# A helical minibinder against CutA

A proline at the start of a helix offers its nonpolar ring to binders of the bacterial divalent-cation tolerance protein CutA. The design studied here is a 66-residue minibinder with three helices. All structures and binding outcomes below come from computational prediction, and none has been measured.

Target sequence: MFVAWTTTEHRADADRLARGAVEARLAACAQVEGPVTSHYHWEGKMTQTEEFRVCFKYLPGNASSLSAWIHRHHPYAVPEWIEVSAENVGEKYLSWAIANSTSLPFQQTKSP

Starting binder sequence: SIVADFLRAMRPDGDTPRFIRNLEANIRLLQRALRRNSDREERRAIRRQIRQSQAKLAGARAYAAQ

Structure prediction before any mutation:
Amino acid sequence: MFVAWTTTEHRADADRLARGAVEARLAACAQVEGPVTSHYHWEGKMTQTEEFRVCFKYLPGNASSLSAWIHRHHPYAVPEWIEVSAENVGEKYLSWAIANSTSLPFQQTKSP
Amino acid sequence: SIVADFLRAMRPDGDTPRFIRNLEANIRLLQRALRRNSDREERRAIRRQIRQSQAKLAGARAYAAQ
């Protein structure tokens, strides 16, 4: 199971990314945190901003689709995207995550 | 093009080696979940996802071998 993070300037964008990824079943769960204080260099200057953080939990089979979806819909030109693989996952949580995740990239094949 | 659209649907980020590694990891994860799950409906859903992931992996490997 993978976990990844991104940040946005506005909570509404964080909520939109979290909700969209889960509605598309690309992530089993997404959590919005914040506000957080971000410190970084930008255009040669030490910068401090308020941001909102989104944490995604998803299956490795959805990683490419989720990453592409997030980058397409992210408000930033250079969005944060840091992905880690979980060493262990609780068995009941994993079963739940599998049941709530798509095995198809992006578009589902509709059959009668 | 039709080919480009198909490739985007199968590997949206264009990184075929990463897509293959992640499919392999996904199949291992599903197989482990299947071994430990006793619910009939959940087991059926996991088996279906294993088959779907295996089909994607076979397609991605065939594409990578070109």

In the starting complex, binder helix 2 runs across the target from Phe2, Pro60 and Gly61 to Glu91, Leu94 and Ile98. Helix 1 meets target Ser64, while helix 3 reaches target Ile98 and the loop beyond it. Each variant changes the binder and is compared with the running best from which it is made.

## The Pro60 helix of the target

The first variant changes asparagine 26 to histidine. In binder helix 2, Asn26 rests against target Pro60 and Gly61 and forms a hydrogen bond with the Gly61 backbone. The change is predicted to destabilize the complex, so the starting design stays. The variant cannot be placed reliably on the target. A bulkier ring probably cannot reproduce the amide's fit so close to the backbone.

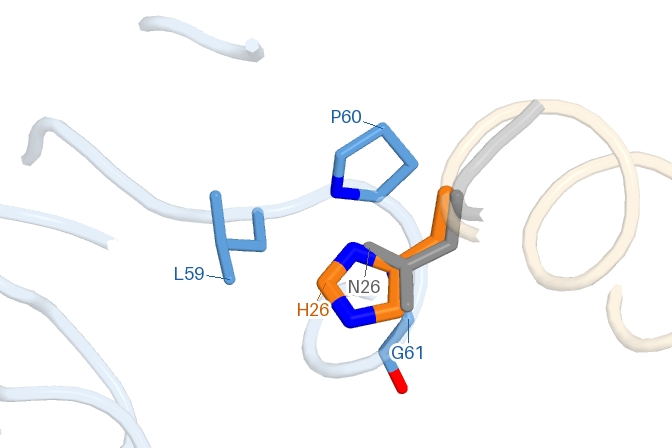
Asparagine 26 to histidine, overlaid on the earlier pose, with the old side chain gray, the new one orange, and target Leu59, Pro60 and Gly61 blue. Throughout, dashed lines are the polar contacts of just the one model drawn; the text follows the consensus of the predictions, so the two can differ.

In helix 1, changing proline 12 to glutamate replaces a residue that grazes target Ala68. This variant is superior by the score and becomes the running best. Glu12 has no consistent partner, but the binder shifts: its Asp13 loses contact with target Ser64, and its Asn22 leaves target Pro60. These contacts do not explain the gain, though removing a proline may let the helix form more regularly.

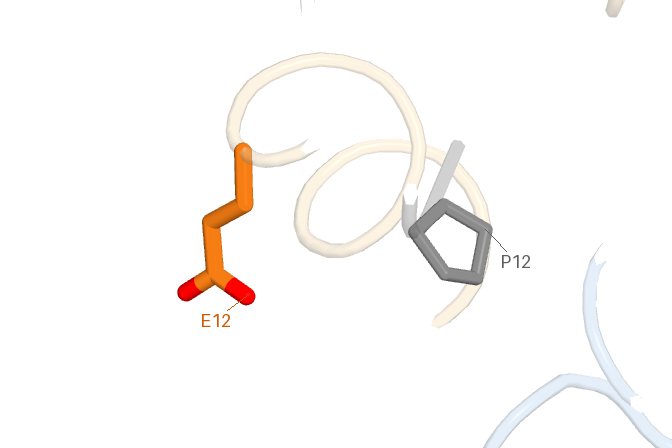
Proline 12 to glutamate, with the old binder overlaid on the new pose.

## Binder helix 3 and the surface around target Ile98

Changing glutamate 42 to methionine alters a helix 3 position with no lasting target contact. Predicted binding is about the same, and the change is set aside. Met42 lies against target Ser95, Ile98 and Ala99, and binder Asn37 gains a hydrogen bond to that serine. Added contacts evidently need not make a better design.

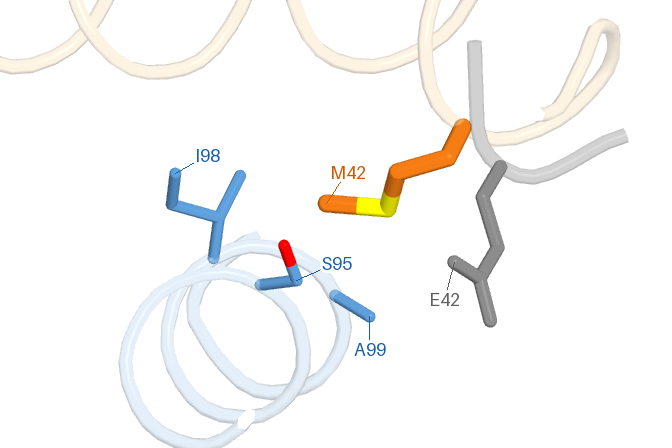
Glutamate 42 to methionine, with target Ser95, Ile98 and Ala99.

Farther along the helix, glutamine 52 to aspartate replaces a side chain hydrogen-bonded to target Ser103. The variant is level by the score, so Gln52 stays. Asp52 bonds to the same serine, which suggests that either polar group can serve.

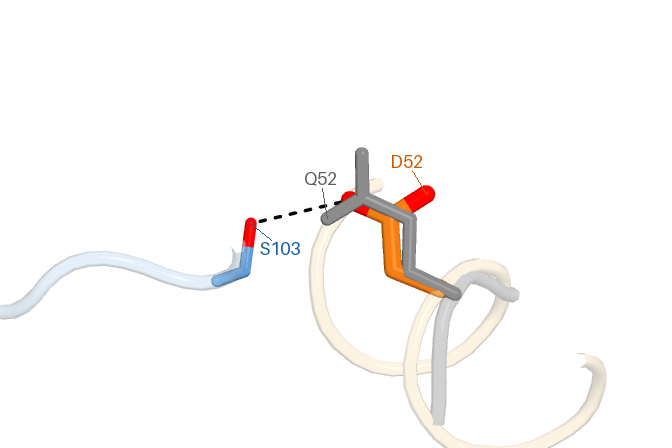
Glutamine 52 to aspartate, beside target Ser103.

The next change is glutamine 49 to lysine. Binder Gln49 donates a hydrogen bond to the backbone of target Ile98. The result is expected to be a weaker binder and is dropped. No dependable binding arrangement emerges. Lysine can also donate hydrogen bonds, but its length and charge may suit this partly nonpolar spot less well than a neutral amide does.

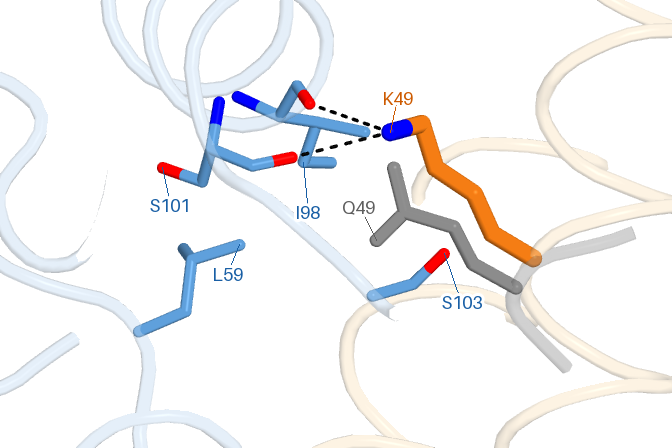
Glutamine 49 to lysine, with target Leu59, Ile98, Ser101 and Ser103.

One turn earlier, alanine 45 to isoleucine enlarges a residue that has no regular contact with CutA. Predicted stability is essentially unchanged, and the running best keeps Ala45. Ile45 only brushes target Ile98, probably burying too little surface to matter.

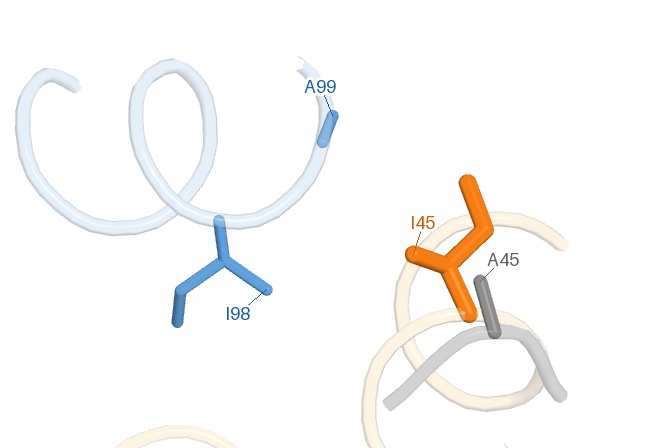
Alanine 45 to isoleucine, near target Ile98 and Ala99.

Arginine 47 to glutamine removes a charge from another helix 3 position without a target partner. The two designs are comparable by the score, and Arg47 is retained. Gln47 does not engage the target either, consistent with a position outside the interface.

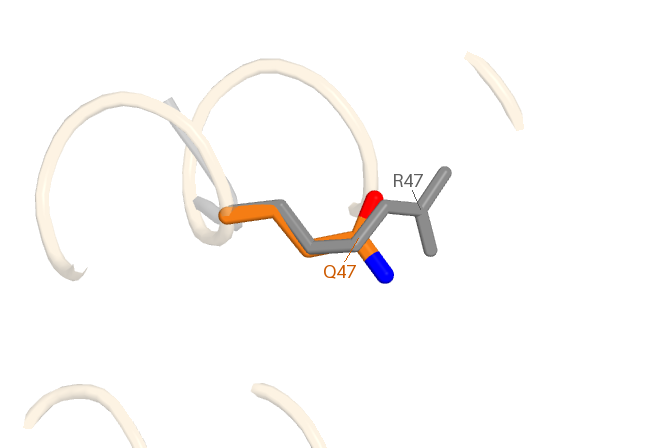
Arginine 47 to glutamine, with no target residue near enough to show.

## Along binder helix 2

Binder Ala33 lightly touches target Leu94 and Ile98. Changing alanine 33 to threonine is predicted to destabilize the complex greatly, and the variant is discarded. Its position on the target becomes uncertain. The likely cause is a tight, nonpolar space that accepts a methyl group but not a branched side chain bearing a hydroxyl.

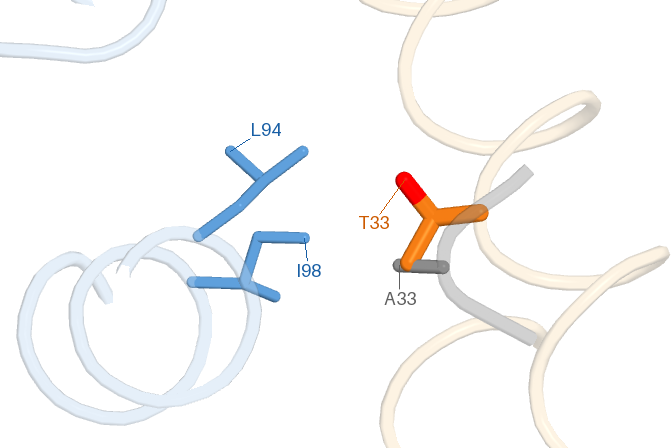
Alanine 33 to threonine, facing target Leu94 and Ile98.

Arginine 18 to lysine keeps a positive charge near the start of the helix. Binder Arg18 pairs with target Glu83 in the starting design but has no persistent contact in the running best. The variant is inferior by the score and is not kept. Lys18 just reaches target Glu83, a contact that does not account for the loss.

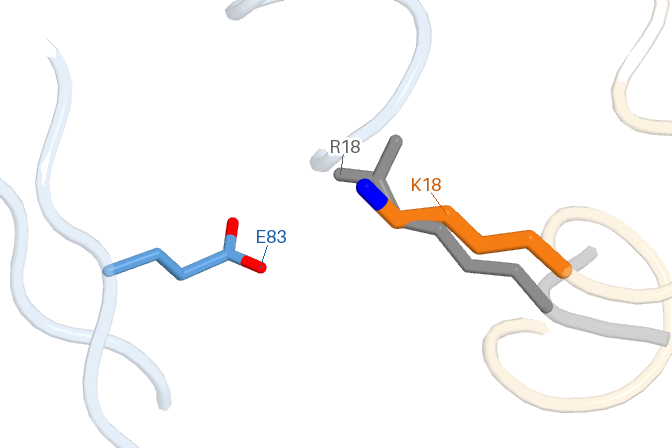
Arginine 18 to lysine, near target Glu83.

Alanine 33 to asparagine returns to the methyl group beside target Leu94 and Ile98. A much weaker binder is expected, so Ala33 stays. Again the complex has no trustworthy predicted arrangement. Asparagine and threonine differ in shape, but both are larger, more polar and less helix-favoring than alanine, and any of these properties could be responsible.

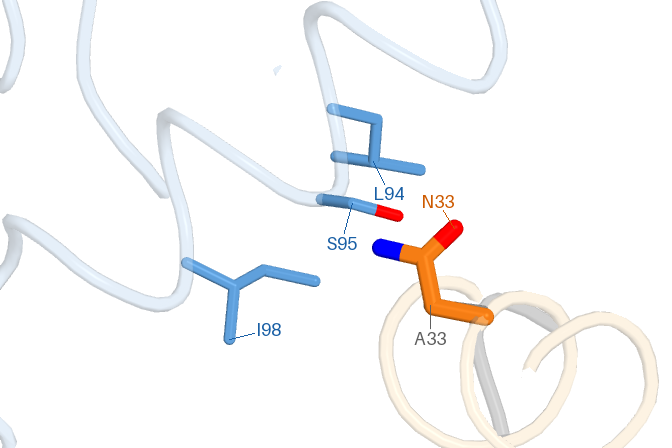
Alanine 33 to asparagine, overlaid on the earlier pose with target Leu94, Ser95 and Ile98.

Phenylalanine 19 to alanine removes an aromatic ring that lies against target Ser64. This variant is far superior by the score and becomes the running best, carrying Glu12 with it. Ala19 only skims that serine, and the binder repositions so that helix 1 gains contacts. Binder Ala9 meets target Ser65, binder Asp13 returns to target Ser64, and binder Glu12 forms a salt bridge with target Arg72. The ring plausibly acts as a wedge, holding helix 1 away from this polar surface.

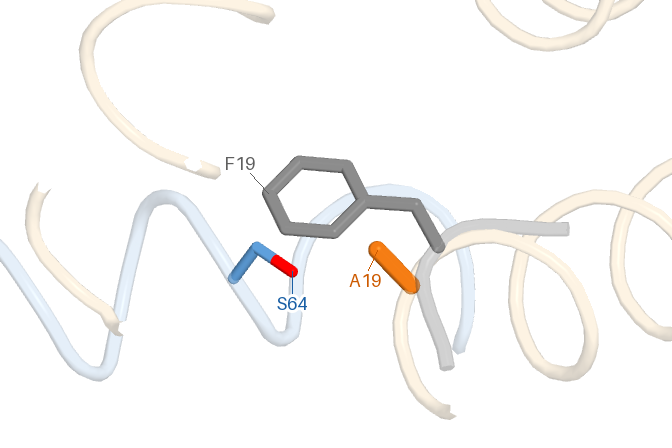
Phenylalanine 19 to alanine, beside target Ser64.

## The nonpolar patches at target Phe2 and Ile98

One variant combines alanine 25 to leucine, glutamate 42 to methionine and alanine 45 to isoleucine. In the running best, Ala25 of helix 2 sits on target Pro60, while Glu42 and Ala45 of helix 3 now lie against target Phe106. Together the changes are predicted to stabilize the complex, and all three are carried forward.

Leu25 covers target Phe2 as well as Pro60, Met42 settles on target Ser95, Ile98 and Ala99, and Ile45 grazes the latter two. Binder Asn37 gains a hydrogen bond to target Ser95. Meanwhile, binder Leu29 loses its packing against target Leu59 and Ile98, and binder Arg48 leaves target Leu104. Better burial of nonpolar surface is a reasonable explanation, but no single change can take the credit. Leu25 is not tested alone, and the neutral results for Met42 and Ile45 come from a different pose.

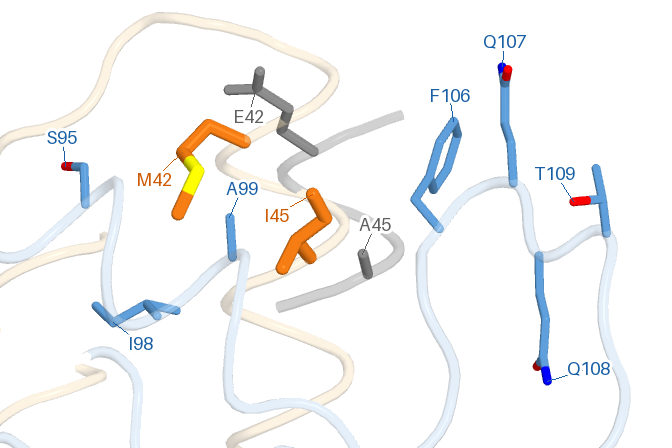
Glutamate 42 to methionine and alanine 45 to isoleucine, with target residues including Ser95, Ile98, Ala99 and Phe106.

## The flanks of the interface

In helix 1, phenylalanine 6 to tyrosine adds a hydroxyl to a ring in light contact with target Gly61, Ser64 and Ser65. Binding is expected to be about as strong as before, and Phe6 remains. Tyr6 rests more fully on target Ser64, so the site appears to accommodate either ring.

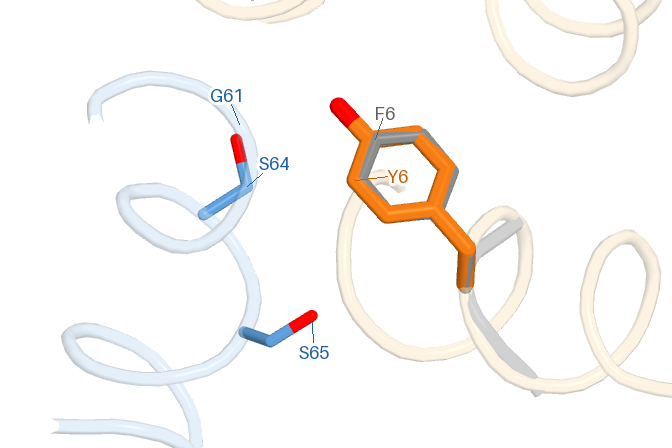
Phenylalanine 6 to tyrosine, with target Gly61, Ser64 and Ser65.

Another variant joins threonine 16 to proline, in helix 2, with arginine 47 to glutamine and alanine 55 to arginine, in helix 3. None of the original residues holds a contact with CutA. By the score the combination makes no clear difference, and it is not adopted. The new side chains also stay off the target, which probably explains the tolerance.

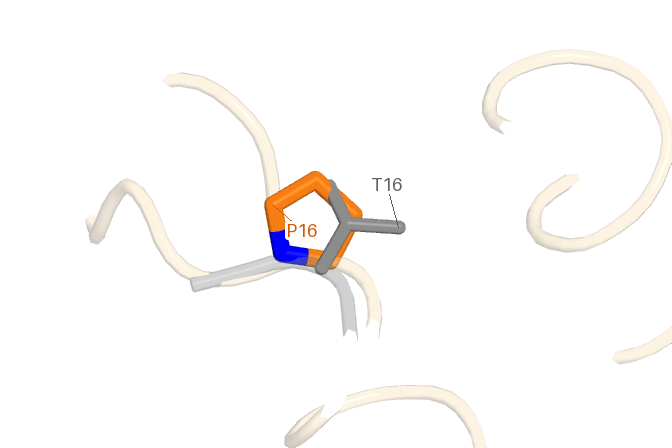
Threonine 16 to proline, with no target residue within drawing range.

Phenylalanine 6 to glutamine puts a flexible amide in place of the ring that skirts target Gly61, Ser64 and Ser65. The change is predicted to destabilize the complex and is dropped. Gln6 finds no stable partner, and binder Asp13 no longer packs against target Ser64. New hydrogen bonds from binder Gln49 to the target Ser101 backbone and from binder Gln52 to target Ser103 do not compensate. Since tyrosine is tolerated, an aromatic ring may help to seat helix 1.

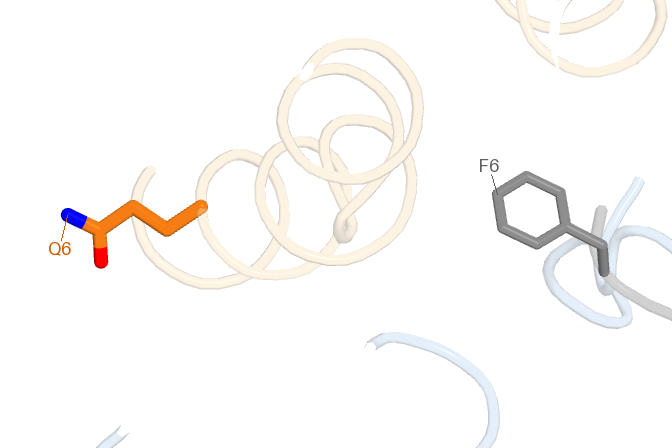
Phenylalanine 6 to glutamine, with the old binder superimposed on the new pose.

Arginine 18 to glutamate, isoleucine 45 to valine and glutamine 49 to aspartate come together in one variant. In the running best, Arg18 forms a salt bridge with target Glu83, Ile45 brushes target Ile98 and Ala99, and Gln49 bonds to the target Ile98 backbone. The combination is expected to be a weaker binder, leaving the running best in place.

Glu18 brings a negative charge close to target Glu83. Val45 still grazes target Ile98, and Asp49 lightly touches target Ile98 and Thr102 without the backbone bond. Binder Arg48 gains a hydrogen bond to target Thr102 and contact with target Leu104, while binder Asp13 loses its packing against target Ser64. Charge repulsion and the missing hydrogen bond donor are both plausible causes, but their effects cannot be separated.

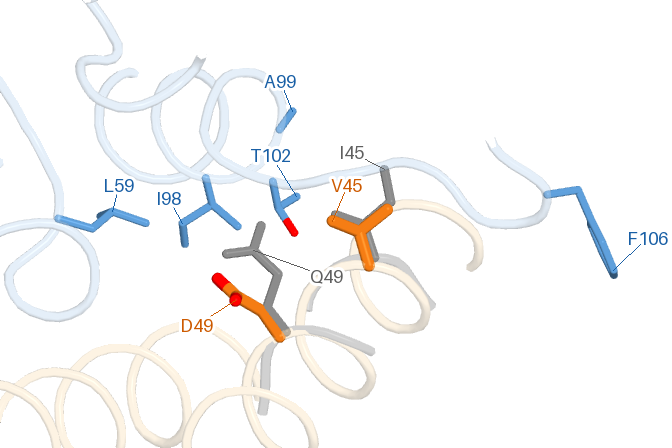
Glutamine 49 to aspartate and isoleucine 45 to valine, with target Leu59, Ile98, Ala99, Thr102 and Phe106.

Near the start of helix 3, glutamate 41 to proline replaces a residue with no sustained target contact. The complex is predicted to be about equally stable, and Glu41 stays. Pro41 likewise makes no regular contact. Proline often fits the first turn of a helix, which may be why it costs nothing apparent here.

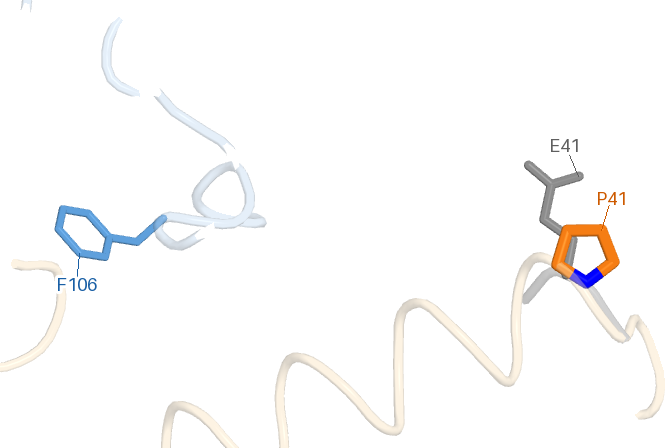
Glutamate 41 to proline, with target Phe106.

## The whole interface

The overall best design carries proline 12 to glutamate, phenylalanine 19 to alanine, alanine 25 to leucine, glutamate 42 to methionine and alanine 45 to isoleucine. It is far superior to the starting design by the score, and its interface is predicted with confidence.

Final binder sequence: SIVADFLRAMREDGDTPRAIRNLELNIRLLQRALRRNSDREMRRIIRRQIRQSQAKLAGARAYAAQ

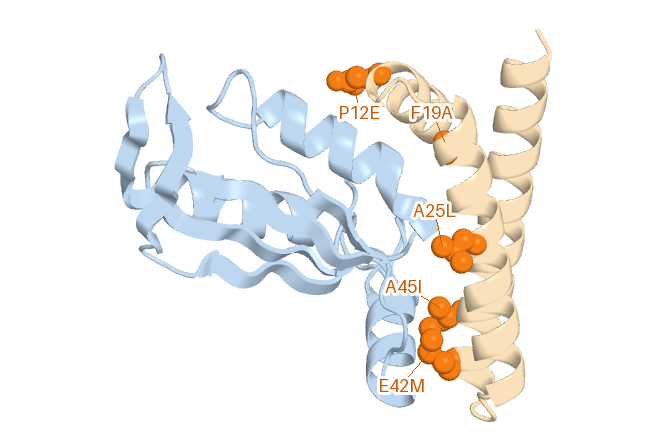
The final complex, with CutA pale blue, the binder pale orange, and side chains that differ from the start as orange spheres.

The predictions favor a binder that covers two nonpolar patches. Binder Asn22, Leu25 and Asn26 gather around target Pro60, binder Leu29 bridges to target Leu94, and binder Leu30 and Met42 cover target Ile98. Neutral amides suit binder positions 26 and 49, where they bond to the backbone at target Gly61 and Ile98. Around the edge, the favored design pairs binder Glu12 with target Arg72 and binder Arg18 with target Glu83, while binder Asp13 and Asn37 bond to target Ser67 and Ser95, respectively.

Close approach appears to matter too: the predictions favor alanine at binder positions 19 and 33, along with an aromatic ring at 6. They argue against a bulky ring at 19, larger polar residues at 33, proline at 12, glutamine at 6, histidine at 26, a charged residue at 49, and replacing Arg18, even with lysine.